# Substitutions in a minibinder against a Prevotella YD repeat-containing protein

The target is a YD repeat-containing protein from Prevotella sp. ne3005, and the sequence used here may be a single domain of it. The binding site consists mostly of β-strands and their connecting loops, with hydrophobic side chains interspersed among polar and charged ones.

Target sequence: MEMKKVFMTWVLLAVVGSGMAQKKYHDMEVNEVKGPVKSVTMKNWGKPIVTYISPEGKMECEKMSDAVYDENGYLQSIVTQIGGKRTITHTTFIWENGRVKTQIATRKNKKVITNNVYDDRGILVRQIIETDGNEVTYDFYDIQLDDHGNWTSRKTKVAGIEIIYPRTIQYY

Starting minibinder, 70 residues: MSKYFQNKTKDLKSPEIKELAAKLDKIADKMKKLAGYANSPEGFDLNLLMVKLSALVKKLNKLVKEEKEQ

Predicted complex (target, then binder):
């Protein structure tokens, strides 16, 4: 007679991390962060670019506008402008399994398609970029994670040139 | 101030190779200064430069092969 200790095993169904799955918006996934993230700062040309993430999971950044969400809070499109009118960019997002699979960005007549590849941990490890019939694939390596499992530094190499991506993350 | 492509081609004589190597190093300098991620406002330009760099490197490699075969 075998007795399954079912009452012991289903105690392990404790709702842990449910706060992340219960957010109204999913802009944390757009920013590749999880947990109680308040903001993400990326440094570019000596200036910080800060994206704030509300407790409801909605991002705000001064260079972003016109966000469109579906009925489940997944970002479908957004407008960015980093300078004058010629920098106005419209990006659409294709989601798969709760993560951004594809970004399609257009500026005037230029289109850039970015396809994202994630590992089993949900960490972005590869991007495939298409524009004007040309394609480049680059892998991320030397990925440094903080105590919440969010990357704070990573590298890629394109045609022999190494690029380093640092960012800082503030938490509630 | 990248010299990566110029150094790799310093022993070659073609003016086209020298000009392309210098152009590639300027593009590499821009990419390092635009090292924002795709979800940032600068991600569009970085991705364009990544593709452009890769295409021009293919062109450089073709020219290098042609000079070595002469």
């Amino acid at each position: 007679m075998e007795m399954k200790k079912v009452f012991m095993t289903w105690v392990l169904l404790a709702v842990v991390g449910s706060g992340m799955a219960q957010k109204k918006y999913h802009d944390m996934e757009v920013n590749e962060v999880k947990g109680p993230v308040k903001s993400v700062t990326m440094k570019n040309w000596g200036k910080p670019i800060v994206t704030y993430i509300s407790p409801e999971g909605k991002m705000e950044c001064e260079k972003m506008s016109d966000a469109v969400y579906d009925e489940n809070g997944y970002l479908q499109s957004i407008v960015t402008q980093i300078g004058g009118k010629r920098t106005i960019t419209h990006t659409t997002f294709i989601w798969e399994n709760g993560r951004v699979k594809t970004q399609i960005a257009t500026r005037k007549n230029k289109k850039v398609i970015t396809n994202n590849v994630y590992d089993d941990r949900g960490i972005l490890v590869r991007q495939i970029i298409e524009t004007d019939g040309n394609e480049v694939t680059y892998d991320f390596y030397d990925i440094q994670l903080d105590d919440h499992g969010n990357w704070t530094s990573r590298k890629t190499k394109v045609a022999g040139i190494e690029i380093i991506y640092p960012r800082t993350i503030q938490y509630y | 101030m990248s010299k990566y492509f110029q150094n790799k081609t310093k022993d070659l004589k073609s003016p086209e190779i020298k000009e392309l190597a210098a152009k590639l190093d300027k593009i590499a300098d821009k990419m390092k200064k635009l090292a924002g991620y795709a979800n940032s406002p600068e991600g569009f330009d970085l991705n364009l430069l990544m593709v452009k760099l890769s295409a021009l490197v293919k062109k450089l490699n073709k020219l290098v092969k042609e000079e070595k075969e002469q």

In the starting design, Y4 and F5 of helix 1 rest on target I161, while helix 2 contacts target W45, I161 and I163. A loop leads into helix 3, which lies across target residues including R107, V112, Y138 and V158.

Every structure described here is a computed model, and every outcome is a prediction drawn from those models rather than a measurement. Each trial alters the baseline, the best design so far, and is compared with it.

## Trial 1: K to L at position 32, V to L at position 57

Binder K32, in helix 2, grazes target I161 and E162, while V57, in helix 3, rests on target A159. With leucine at both positions, the modelled interface deteriorates, and the starting design remains the baseline.

L32 contacts target I161 and L57 keeps A159, but binder A28 loses its contact with I161. The first leucine may simply displace an existing contact, although either substitution could be responsible.

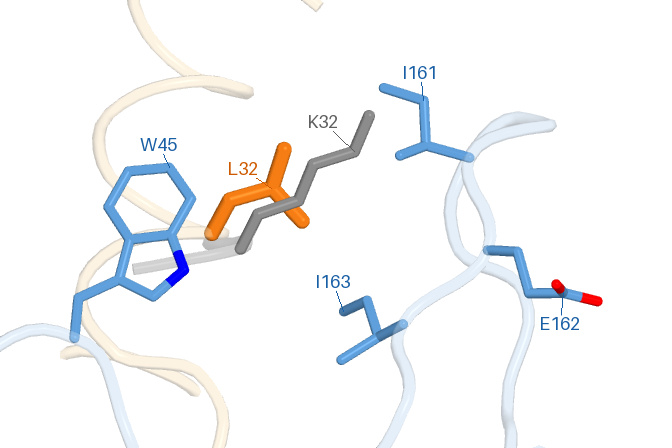
K to L at position 32, with the old side chain gray, the new one orange, and target W45, I161, E162 and I163 blue. Only one of the repeated predictions is pictured each time, with dashes for its possible hydrogen bonds; only those that persist from model to model count as bonds in the text.

## Trial 2: P to V at position 41

P41 sits in the binder's loop, against target I82. Valine here is predicted to be helpful and enters the baseline.

V41 meets target M59 and M64. Elsewhere, binder A35 gains contact with target Y165, binder Y37 reaches target I49, and binder E42 hydrogen-bonds to target T80. Proline restricts the backbone, so replacing it probably lets the loop resettle, bringing a hydrophobic side chain to the methionines.

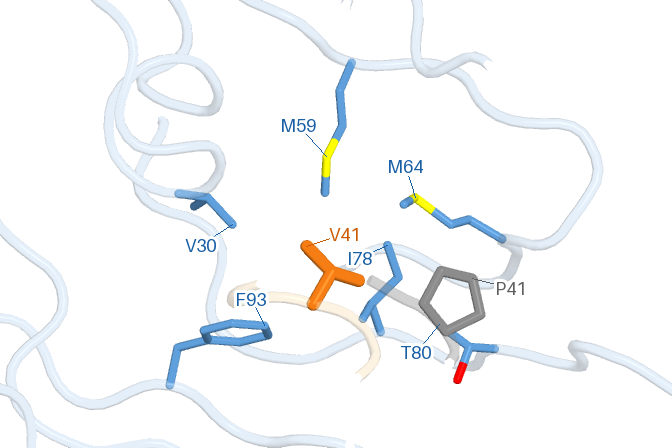
P to V at position 41, with the old binder overlaid on the new pose, near target M59, M64 and T80.

## Trial 3: G to S at position 43

G43, at the start of binder helix 3, has no lasting contact with the target. Serine leaves the modelled interface essentially unchanged and is not kept. It finds no stable partner either, which likely explains the indifference.

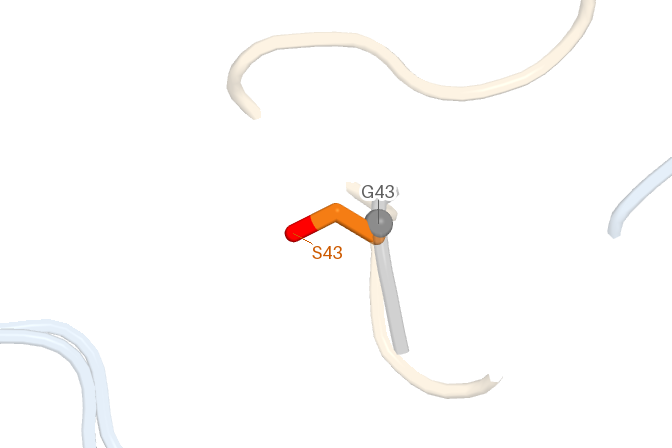
G to S at position 43, with no target residue near enough to draw.

## Trial 4: K to V at position 32, M to L at position 50

Binder K32 brushes target I161, E162 and I163, and M50, in helix 3, lies against target Y138 and V158. The pair of substitutions is predicted to be harmful, so the baseline stands.

V32 has no consistent target contact. L50 keeps both neighbours and makes a backbone hydrogen bond to target Y138. Valine's poor fit to helices or leucine's reduced flexibility could carry the cost, but the trial cannot separate them.

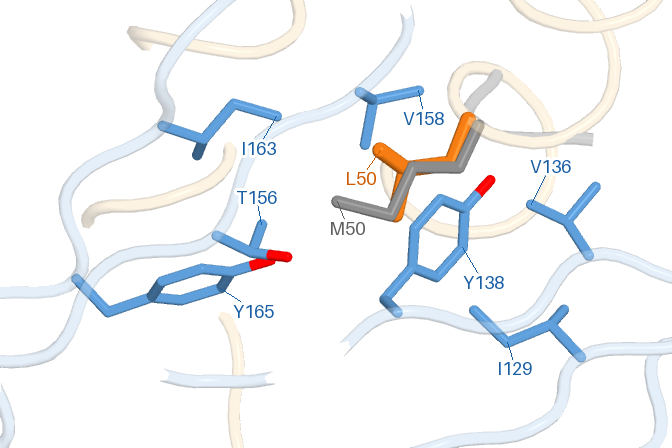
M to L at position 50, among target residues including Y138, V158 and Y165.

## Trial 5: K to R at position 33

K33, in binder helix 2, leans on target W45. Arginine is predicted to be harmless but brings no gain, and the baseline stays.

R33 also rests on W45, while binder V51 loses contact with target N134. Either long, positive side chain seems able to cover the tryptophan ring.

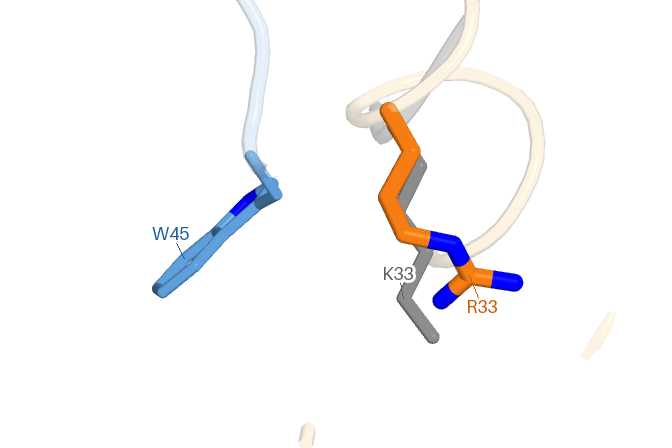
K to R at position 33, beside target W45.

## Trial 6: K to E at position 30, K to R at position 33, V to A at position 57

Binder K30 and K33 both touch target W45 from helix 2, and binder V57 touches target A159. The modelled interface improves, and all three substitutions are carried forward.

R33 stays on W45, E30 has no regular target partner, and A57 only skims A159. These contacts do not explain the gain. Arginine alone was neutral, which points to the other substitutions or the combination. Alanine favors helices, and E30 could pair with R33 one turn away, so a steadier binder is one possibility.

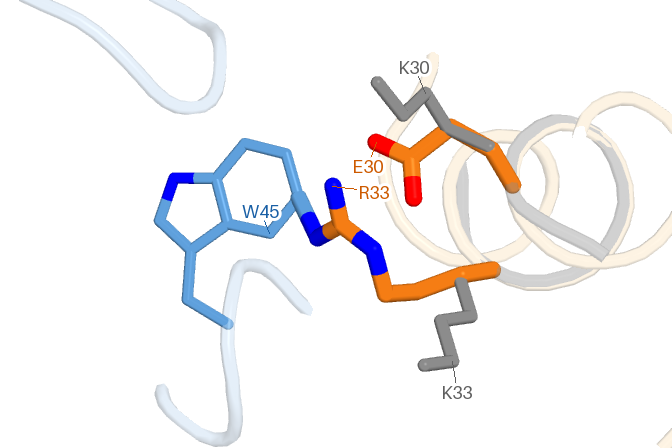
K to R at position 33 and K to E at position 30, with target W45.

## Trial 7: A to F at position 28, A to D at position 38

Binder A28, in helix 2, contacts target I161, and loop residue A38 lightly touches target M42. Here the modelled interface deteriorates sharply, and neither substitution is kept.

F28 remains on I161, and D38 meets M42 and forms a salt bridge with target R154. However, binder Y4 loses target G160, and binder L48 loses target K110. The bulky ring may shift the binder, or stripping water from the aspartate may cost more than its salt bridge returns.

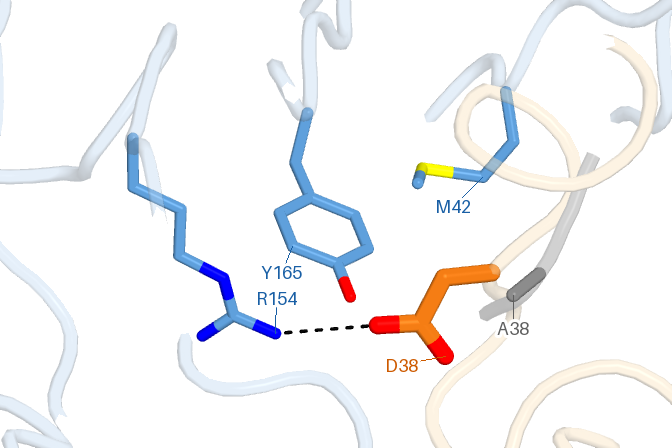
A to D at position 38, with target M42, R154 and Y165.

## Trial 8: Y to V at position 37, F to Y at position 44

Binder Y37, ending helix 2, makes glancing contacts that include target N44 and I49. F44, in helix 3, lies against target T89, A105, T106, R107, K110 and V112. The modelled interface holds level, and the baseline is retained.

V37 settles against N44 and I49, while Y44 keeps its patch apart from T106 and K110. The changes may each be minor, or they may cancel.

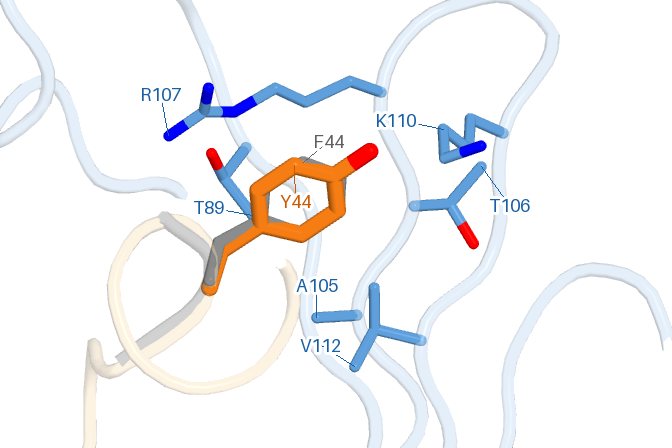
F to Y at position 44, with target T89, A105, T106, R107, K110 and V112.

## Trial 9: K to H at position 32, M to D at position 50

Binder K32 sits at the fringe of target I161, E162 and I163, while binder M50 covers target Y138 and V158. This combination is predicted to be very harmful and is dropped.

H32 contacts I163 and hydrogen-bonds to the backbone of E162, and D50 keeps methionine's neighbours. Binder Y37 gains target G46, but binder V51 loses target I129. A short, charged side chain in largely hydrophobic surroundings is a plausible cause, though histidine may contribute.

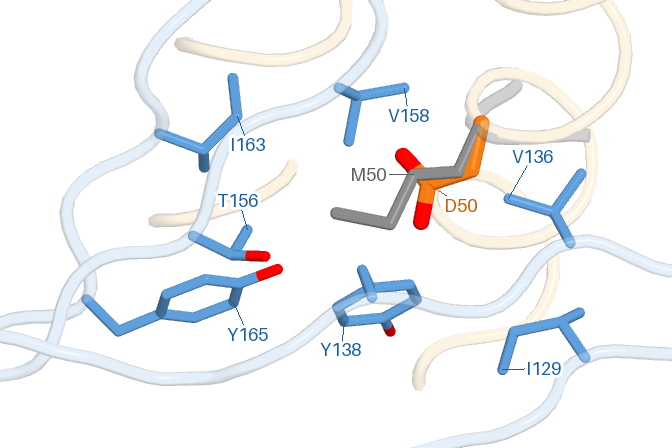
M to D at position 50, near target I129, Y138, V158 and Y165.

## Trial 10: G to A at position 36, F to Y at position 44

G36, in binder helix 2, shares a backbone-to-backbone hydrogen bond with target K43, and binder F44 occupies the patch around target A105. Together the substitutions are predicted to be harmless, without advancing the baseline.

A36 touches target N44 in place of that bond, and Y44 again gives up target T106 and K110. Binder M50 gains target I129 as binder L48 loses target T131, suggesting a roughly even exchange.

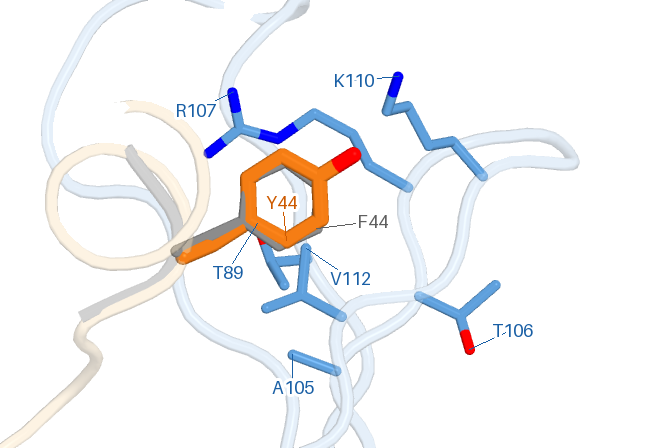
F to Y at position 44, beside target residues including T89, A105 and R107.

## Trial 11: N to D at position 39

N39, in the binder's loop, has only faint contact with target M42, M64 and I82. With aspartate, the modelled interface neither improves nor deteriorates, so asparagine stays.

D39 rests on M42 and forms a salt bridge with target K63. Such charge pairs compete with water, which may be why this one brings no net benefit.

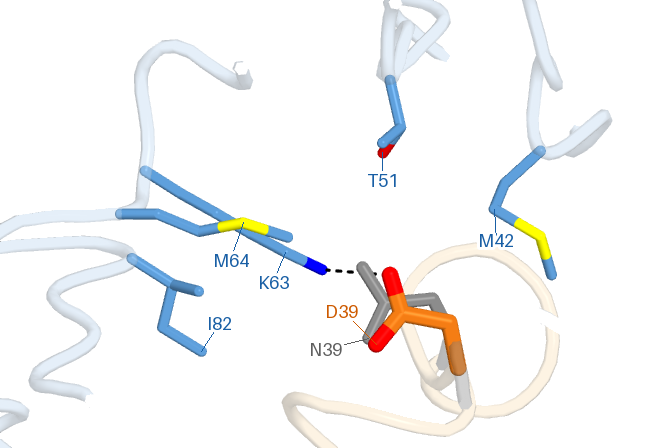
N to D at position 39, with target M42, T51, K63, M64 and I82.

## Trial 12: L to M at position 48

Binder L48, in helix 3, contacts target K110 and T131. Methionine is predicted to be harmless, but it is not adopted.

M48 keeps T131 and trades K110 for target V112. The exact shape of this side chain appears to matter little.

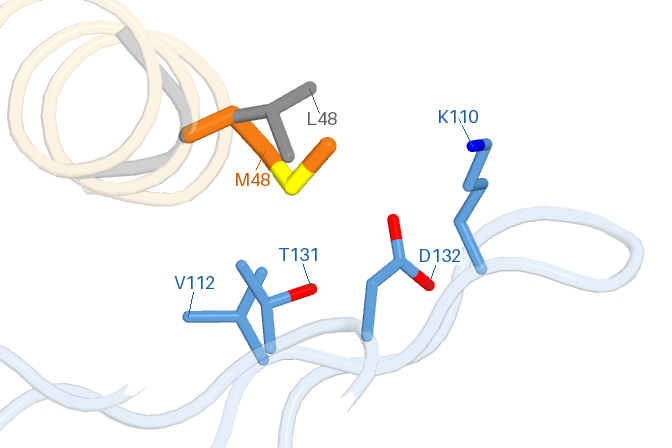
L to M at position 48, with target K110, V112, T131 and D132.

## Trial 13: K to E at position 23, S to G at position 40, F to Y at position 44

Binder K23, in helix 2, has no persistent target contact. Loop residue S40 touches target N31 and hydrogen-bonds to target E32 and Q103, and binder F44 sits by target A105. The modelled interface is about as good as before, and the baseline holds.

E23 remains unengaged, G40 keeps only the backbone bond to Q103, and Y44 behaves as earlier. Binder L48 and V51 lose target T131 and N134, respectively. The serine side chain seems dispensable in this combination.

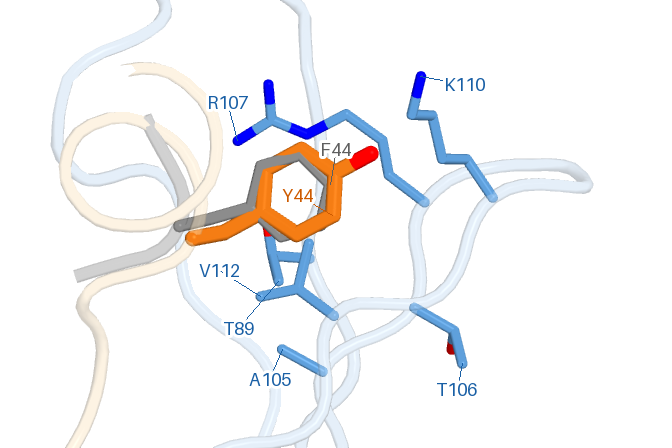
F to Y at position 44, near target A105, R107 and V112.

## Trial 14: E to F at position 42, L to A at position 48

E42, in the binder's loop, touches target T80, I82 and T89 and forms a salt bridge with target R107. Binder L48 rests on target K110 and T131. The modelled interface improves, and both substitutions join the baseline.

F42 nestles among target M42, I49, C61, K63, M64, T80 and I82, while A48 scarcely reaches the target. Binder Y37, A38 and N39 gain target I82, Y165 and M42, respectively, although binder S40 loses its bond to target E32 and binder V41 leaves target M59. The ring's fit in a largely hydrophobic patch is the likeliest explanation, but it is never tested without the alanine.

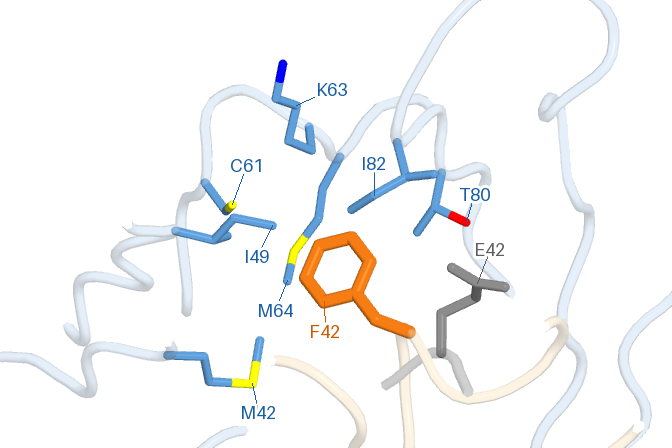
E to F at position 42, with target M42, I49, C61, K63, M64, T80 and I82.

## Trial 15: F to Y at position 44, M to K at position 50, L to H at position 53

Along binder helix 3, F44 covers the patch around target A105, M50 contacts target Y138 and V158, and L53 also meets V158. The set is predicted to be harmless, and the baseline is unchanged.

Y44 keeps most of the patch, and H53 stays on V158. K50 preserves methionine's contacts and hydrogen-bonds to target Y165, which binder A35 now touches too. Unlike aspartate, lysine may mimic methionine's long, flexible chain while carrying its charge to a polar partner.

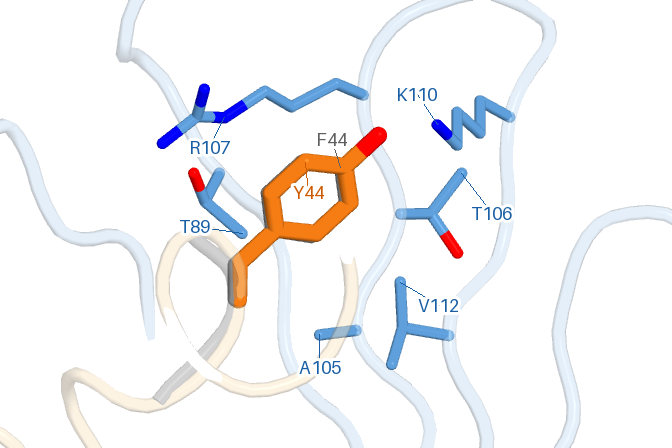
F to Y at position 44, alongside target T89, A105, R107 and V112.

## Trial 16: V to Y at position 51

V51, in binder helix 3, fits against target I129, T131 and N134, and its backbone hydrogen-bonds to target Y138. Tyrosine is predicted to be strongly harmful, so valine stays.

Y51 adds target V136 and a hydrogen bond to N134 but loses I129. Farther away, binder S40, F42 and F44 lose packing against target Q103, M42 and K110, respectively. The large ring probably levers the helix out of position.

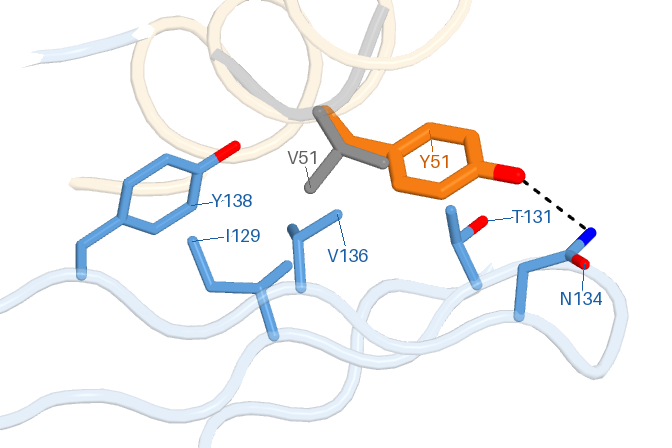
V to Y at position 51, with target I129, T131, N134, V136 and Y138.

## The final design

The best design is the one from trial 14. It carries K to E at position 30, K to R at position 33, P to V at position 41, E to F at position 42, L to A at position 48 and V to A at position 57. Its modelled interface improves greatly on the start and is predicted with confidence.

Final sequence: MSKYFQNKTKDLKSPEIKELAAKLDKIADEMKRLAGYANSVFGFDLNALMVKLSALAKKLNKLVKEEKEQ

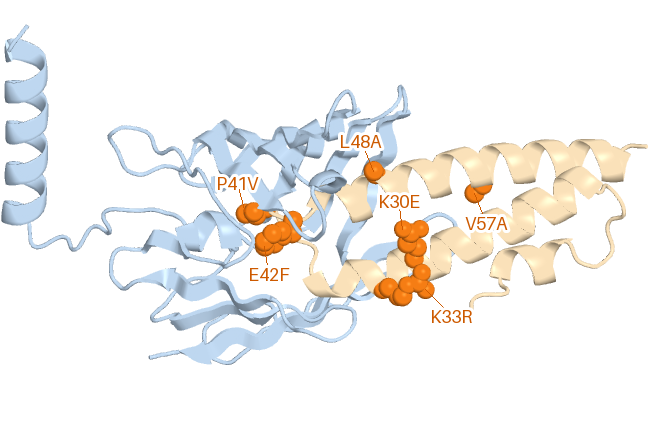
The final complex, with the target pale blue, the binder pale orange and the side chains that differ from the start as orange spheres.

## What this target wants from a binder

The predictions favor hydrophobic side chains in the binder's loop: valine rather than proline at position 41, against target M64, and phenylalanine at position 42, among target M42, I49 and I82, tested together with alanine at position 48.

Along helix 3, they favor an aromatic ring at position 44, whether phenylalanine or tyrosine, a long, flexible chain at position 50, and a compact residue such as valine at position 51. Binder D45 pairs with target R107 and binder N47 hydrogen-bonds to target T114, though neither is varied. In helix 2, lysine or arginine at position 33 joins L34 on target W45, while binder Y4, F5 and A28 cover target I161.

The models argue most directly against a bulky tyrosine at position 51. Less certainly, because the substitutions come in pairs, they disfavor aspartate or leucine at position 50, replacing binder K32, and combining phenylalanine at position 28 with aspartate at position 38. A new salt bridge or hydrogen bond does not by itself signal stronger predicted binding, so each substitution is best judged by its effect on the whole modelled interface.